# Fitting a nanobody to a NIPSNAP domain-containing protein

A surface that mixes oily side chains with polar and charged ones poses a double problem: a binder must cover the hydrocarbon while compensating the polar groups for the water they lose. The site on this NIPSNAP domain-containing protein from Gemmatimonadota is such a surface, spread over helices, strands and loops.

Target sequence: MKTIHTSLAACLVIAAASGITETAGAQASTRAYREGSVIQVSYIRTKPGMFDRYMQYLDGPYKTNLEAQKAAGIVLDYGIYASDPRTPTDHDILLTVVYKNWGALDNLADRSDAIVNRALQSTPEQRAQQFIDRGAMRESLGSRTYQQLLLK

Starting nanobody sequence: QVQLQESGGGLVQAGGSLRLSCAASGRTSILNTMGWFRKAPGKEREFVAAIDLSSGKTYYADSVKGRFAFSRDNAKNTVYLQMNSLKPEDTAVYYCVAAIGSFDALLGLGDNEYWGQGTQVTVSS

Predicted complex (target, then binder):
């Protein structure tokens, strides 16, 4: 399993460019940064006693799918992180998936369904049932998608 | 980003009907699946229904099969949940959910999804 490139962490610490004054005519060419990859971050709270069971799911069909999409060039990388500290309402796992750019996310189903179906050897109906069954292991707290910013 | 806005909740007598709407806005071309969860007081969120936007196939929890029905308006990026024969047990906050990415969004629903703010449905006995 690969972790996310360290450049993502640097992107999260990028300070605001306070104090920079720009005129309208020069603004696009004077930015202190360029756009990099796009990352989706998902926030997961496992139910009591279910952390290891959820990790088995991640090590199984979740990994199989993401490795297939990575081999096809759809996904650049992915990561799984344990969070600390925890409260009853906090996530204890972060899931990350890295894409080349925003355009790489458009119409993904059309590009990846055959890859996923072959890799998992399951039907969409079976996977929908697996989604329903996963409700016993964890709760999703939602996702966010981030644009990496690279300093020049 | 994707934003989801639910509407159509309210108070209804048992046996009555409501239609929930969820309108998606923003970068909606990345959505693969949309659906509904509900949370009743003192209970965990539970799956209600989902639609695969690619195939149009719909999925329902056993507790709502035959009473609830999905439909959609692709031009408006909106899904609807027609809820019939409502029972007091259906009382909950109903959340629209959407997953981005490939079909794996169904494997990743609960793992890779956006949530709306919720709409209250109350069924009086």

Numbering is sequential along each chain and follows no antibody scheme. Each variant makes one swap in the best design so far and is compared with it. All structures here are computational predictions, and the outcomes are calculated from their interfaces, not measured.

## N112D

Swapping Asn112 of the binder's CDR3 for aspartate sends computed binding down. Asn112 rests against target Gln40, forms a backbone hydrogen bond with it, and also hydrogen-bonds to target Ser42. With aspartate, the binder has no reliable placement. The two side chains are nearly the same shape, so the added charge or the lost hydrogen-bond donor may be responsible.

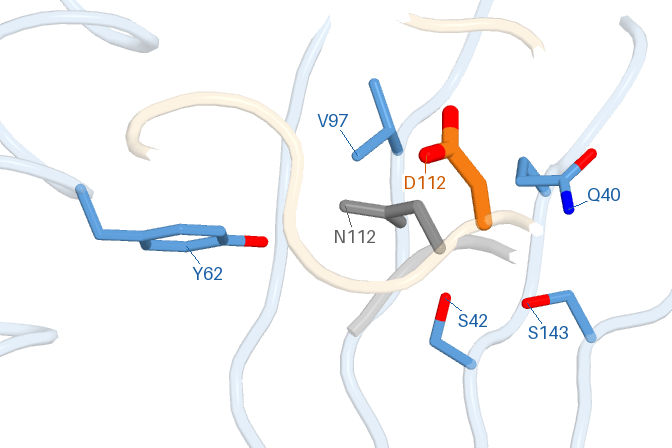
N112D near target Gln40, Ser42 and Ser143, with the old side chain in gray, the new one in orange and target residues in blue. The close-ups each come from a single predicted structure, whose polar contacts are dashed; a bond that most other predictions lack is treated as absent in the text.

## Y59R

The CDR2 variant Y59R comes out about level in the prediction. Tyr59 lies against target Ala128, whereas arginine meets target Pro124 and forms a salt bridge with Glu125. The binder shifts, bringing its Leu106 onto target Phe131 and its Leu109 onto target Leu66 and Leu108. Meanwhile binder Ser29 and Arg45 lose polar links to target Asp106, Glu139 and Ser140. Gains and losses appear to cancel, and Tyr59 stays.

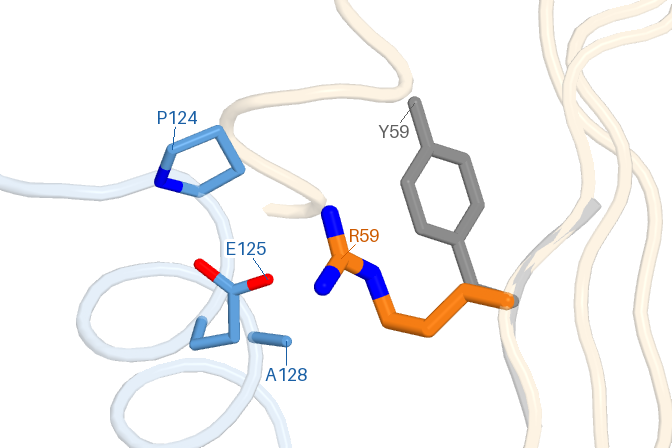
Y59R beside target Pro124, Glu125 and Ala128, with the old binder superimposed on the new pose.

## N112T

With threonine at CDR3 position 112, the nanobody is predicted to bind worse. Asparagine's hydrogen bonds to target Gln40 and Ser42 give way to an uncertain arrangement. Threonine is neutral, so charge alone cannot explain both results at this position. A likelier reading is that the site suits the reach and bonding pattern of an amide.

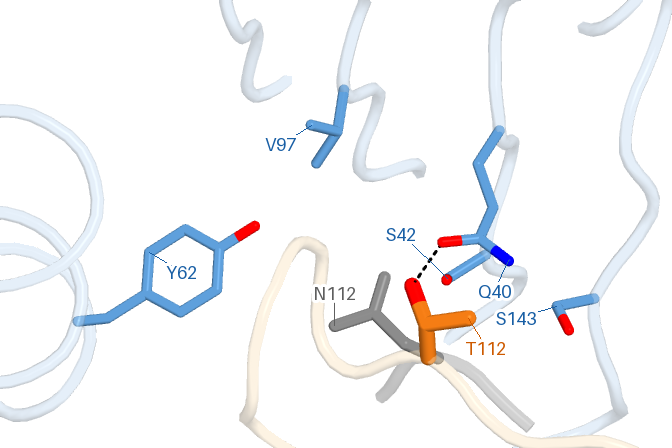
N112T with target Gln40, Ser42, Tyr62, Val97 and Ser143.

## R27F

R27F, in CDR1, comes out behind in the prediction. Arg27 lies against target Trp102, while the phenylalanine variant cannot be placed with confidence. An aromatic ring might seem a natural partner for tryptophan, but arginine's flat, charged tip also pairs well with rings and tolerates water better, which may matter here.

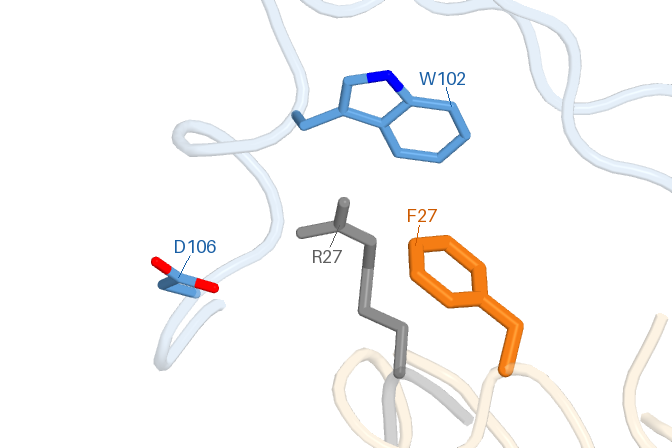
R27F next to target Trp102 and Asp106.

## S54K

Computed binding goes up when Ser54 in CDR2 becomes lysine. The serine has no lasting contact with the target, but the longer, positive lysine reaches target Asp110, lying against it and forming a salt bridge. That pairing seems to outweigh the loss of contact between binder Phe47 and target Phe131, and between binder Asp111 and target Leu95. S54K is carried forward.

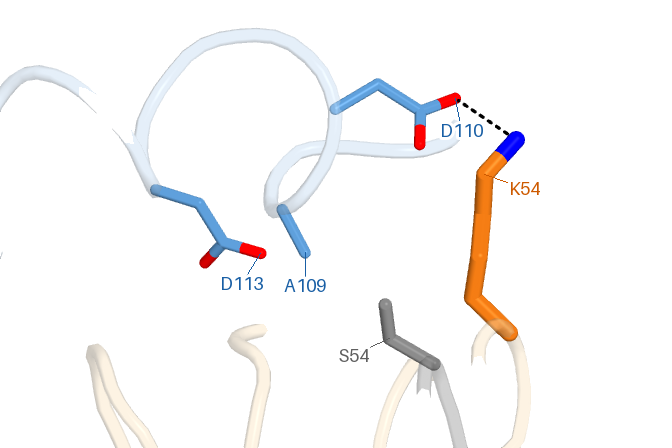
S54K with target Ala109, Asp110 and Asp113.

## S102M

The CDR3 swap S102M is predicted to bind worse. In the best design so far, Ser102 hydrogen-bonds to target Asp113. Methionine removes the hydroxyl and adds a long nonpolar chain, and no dependable binding geometry emerges. Either the missing bond or the extra bulk could be the cause.

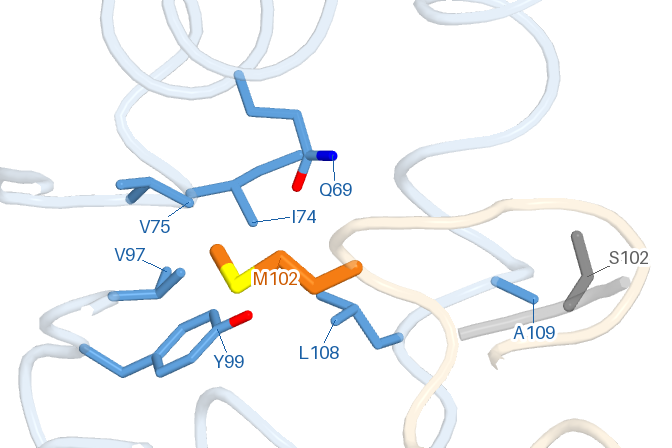
S102M overlaid on the earlier design's pose, with target residues including Gln69, Tyr99, Leu108 and Ala109.

## S29I

Isoleucine in place of CDR1 Ser29 lowers computed binding. Serine gives a hydrogen bond to target Asp106, and the variant's position on the target is left in doubt. A branched hydrocarbon is plausibly a poor neighbour for that carboxylate, taking up room while offering nothing polar in return.

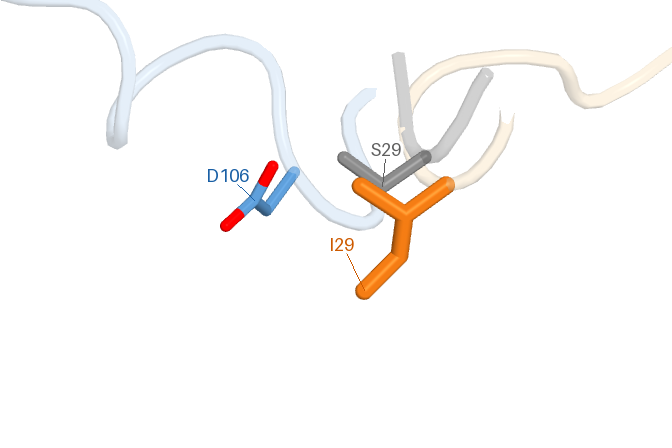
S29I beside target Asp106.

## Y114W

Y114W, at the end of CDR3, falls behind in the prediction. Tyr114 sits against target Ser143 and hydrogen-bonds to Thr145, whereas the tryptophan variant yields no trustworthy complex. Tryptophan is still aromatic, but it is wider and lacks the hydroxyl, so it may fit this polar stretch of strand less well.

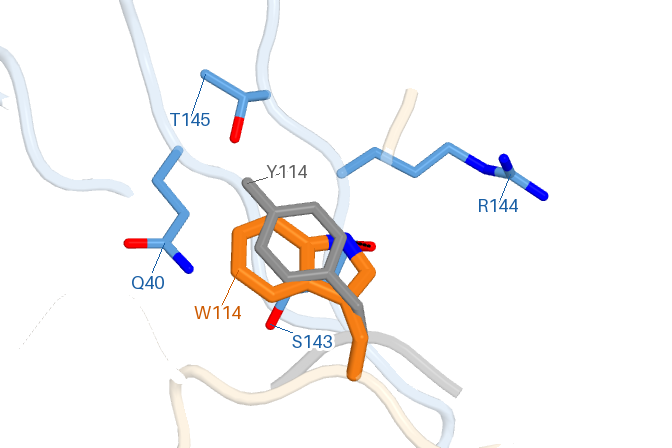
Y114W with target Gln40, Ser143, Arg144 and Thr145.

## S102Y

Computed binding goes down with tyrosine at CDR3 position 102. Where serine bonds to target Asp113, tyrosine leaves the binder without a settled placement, despite having a hydroxyl of its own. Together with the methionine result, this suggests that there is little room for a large side chain.

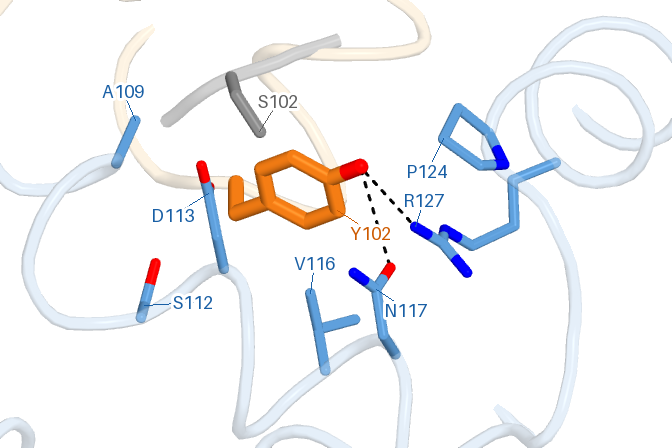
S102Y among target residues including Ala109, Ser112, Asp113 and Val116.

## G110L

The nanobody is predicted to bind better with leucine replacing Gly110 in CDR3. Glycine only grazes target Tyr62, while leucine nestles against both Tyr62 and Leu66, probably covering nonpolar helix surface that was going unused. Nearby, binder Asn112 and Tyr114 gain hydrogen bonds to target Ser143 and Gln40 respectively, and binder Glu113 meets target Phe131. G110L joins S54K in the best design so far.

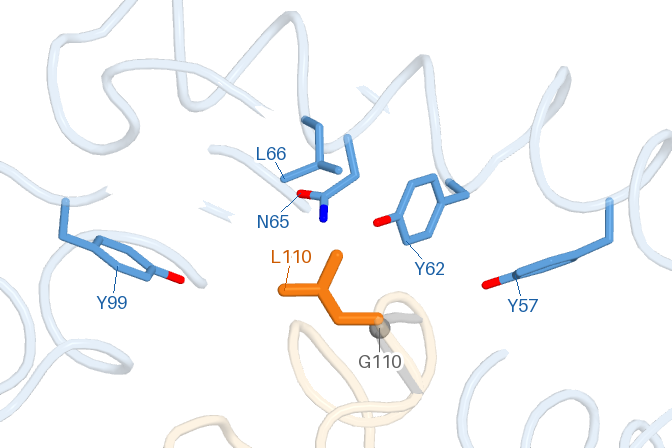
G110L with target Tyr57, Tyr62, Asn65, Leu66 and Tyr99.

## I30M

I30M, in CDR1, leaves computed binding essentially unchanged. Both isoleucine and methionine lean on target Leu105, and elsewhere binder Arg45 loses its close contact with target Glu139. This spot appears to accept either medium-sized hydrophobic side chain, branched or flexible. Ile30 is retained.

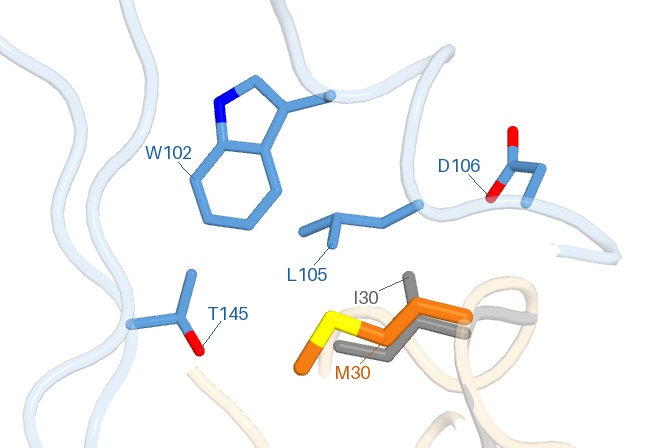
I30M near target Trp102, Leu105, Asp106 and Thr145.

## L110Y

Tyrosine at CDR3 position 110 comes out far behind in the prediction. Leucine's close fit with target Tyr62 and Leu66 is replaced by glancing contact with Tyr57 and Arg134. Binder Arg45 also loses contacts with target Glu139 and Ser140, and binder Asn112 loses a hydrogen bond to target Gln40. The long, rigid ring seems unable to sit where leucine does.

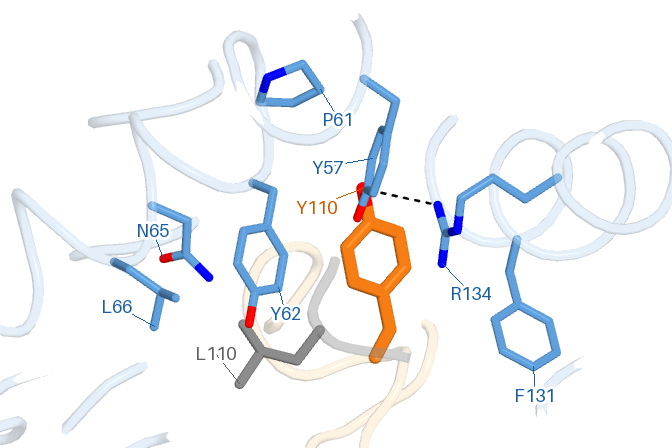
L110Y with target residues including Tyr57, Tyr62, Leu66 and Arg134.

## E113Q

Turning CDR3 Glu113 into glutamine raises computed binding. Glutamate touches target Phe131 and hydrogen-bonds to Ser140 and Ser143, while glutamine keeps only a backbone hydrogen bond with Ser143. Elsewhere, binder Glu44, Glu46 and Phe103 gain contact with target Gly135, Ile132 and Pro124 respectively, as binder Ser29, Arg45 and Phe47 give up contacts.

These exchanges do not clearly explain the gain, though removing a charge may make the residue cheaper to bury. E113Q is kept, along with S54K+G110L.

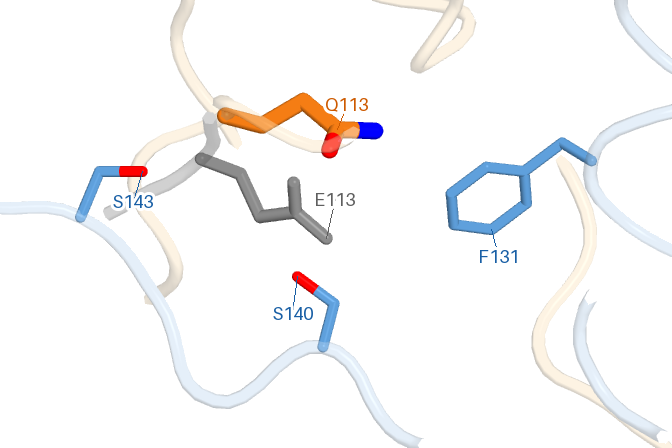
E113Q beside target Phe131, Ser140 and Ser143.

## D104A

The CDR3 variant D104A is predicted to bind far worse. Asp104 lies against target Arg127 and forms a salt bridge with it. Alanine has neither the charge nor the reach, and the model finds no convincing way to seat the variant. The ion pair probably helps anchor this part of the loop.

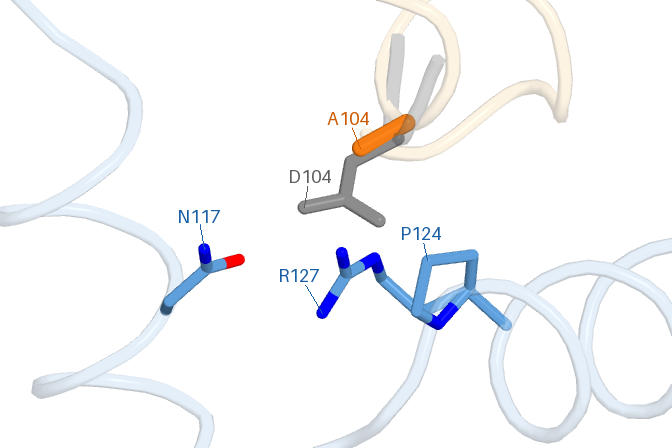
D104A with target Asn117, Pro124 and Arg127.

## L110Y in the presence of Gln113

Computed binding drops steeply when L110Y is made in the design carrying E113Q. Here binder Leu110 contacts target Tyr62, Asn65 and Leu66, and the tyrosine variant has no reliable bound geometry. A large loss in both backgrounds points to a mismatch between tyrosine and this patch, and Leu110 stays.

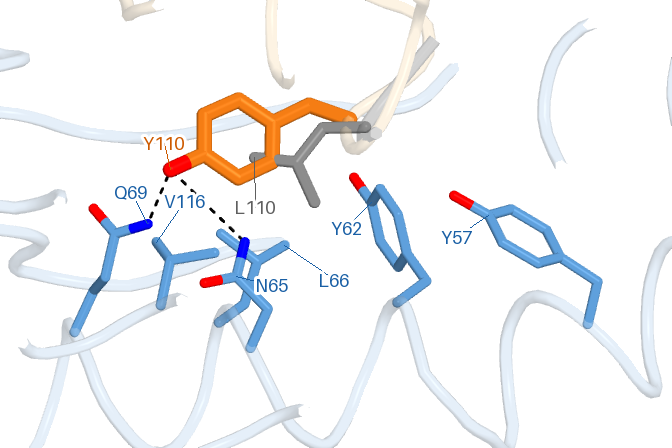
L110Y among target residues including Tyr62, Asn65, Leu66 and Gln69.

## S102G

Glycine at CDR3 position 102 comes out ahead in the prediction. Serine's hydrogen bond to target Asp113 disappears, and glycine only brushes Ala109, Ser112 and Asp113. Binder Asp104 gains contact with target Val116, although it also nears the like charge of target Asp113, and binder Phe103 leaves target Pro124.

Since glycine also lacks a hydroxyl, size best fits all the results at this position. Removing the side chain may let the loop bend or settle more easily against the helix. The swap is kept.

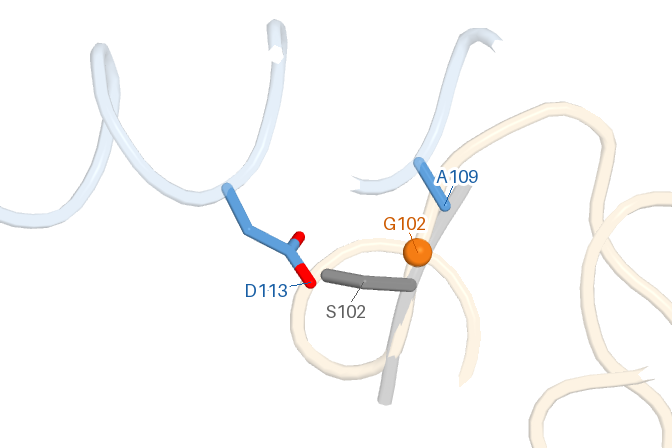
S102G next to target Ala109 and Asp113.

## The final design: S54K+S102G+G110L+E113Q

The best design overall combines these four swaps. It is predicted to bind far better than the starting nanobody, and its interface is modelled with confidence.

Final sequence: QVQLQESGGGLVQAGGSLRLSCAASGRTSILNTMGWFRKAPGKEREFVAAIDLKSGKTYYADSVKGRFAFSRDNAKNTVYLQMNSLKPEDTAVYYCVAAIGGFDALLGLLDNQYWGQGTQVTVSS

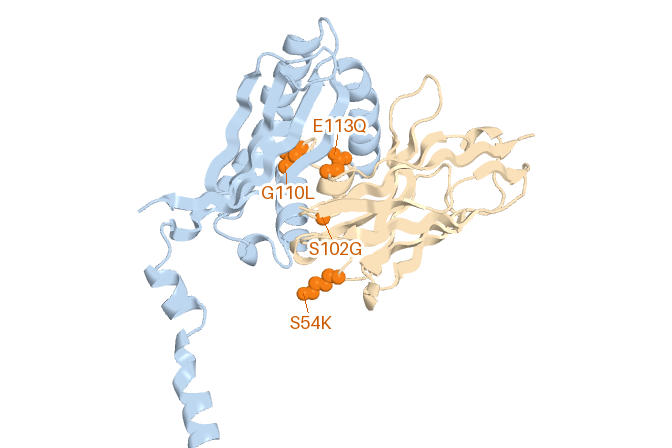
The whole final complex, with the target in pale blue, the binder in pale orange and the side chains that differ from the start as orange spheres.

## What this target wants from a binder

The predictions favor an interface carried mainly by CDR3. Against the target's helices, they favor leucine at binder position 110 to cover target Tyr62 and Leu66, aspartate at 104 to pair with target Arg127, and glycine at 102. Binder Asp111 forms salt bridges with target Arg134 and Arg138, although no swap tests it.

Along the target's strands, around Gln40, Ser143 and Thr145, the preference is for neutral hydrogen-bonding residues: binder Asn112, Gln113 and Tyr114. In CDR1, the predictions favor Arg27 against target Trp102, a small polar residue at 29, and isoleucine or methionine at 30. In CDR2 they favor Lys54, though its partner changes from target Asp110 to Asn107 in the final model, so its benefit may not rest on one salt bridge.

The changes to avoid, by these predictions, are bulk at binder position 102, tyrosine at 110, loss of the acid at 104, and hydrophobic replacements such as Phe27 or Ile29. Resemblance is no guarantee either: aspartate or threonine for Asn112, and tryptophan for Tyr114, all lower computed binding.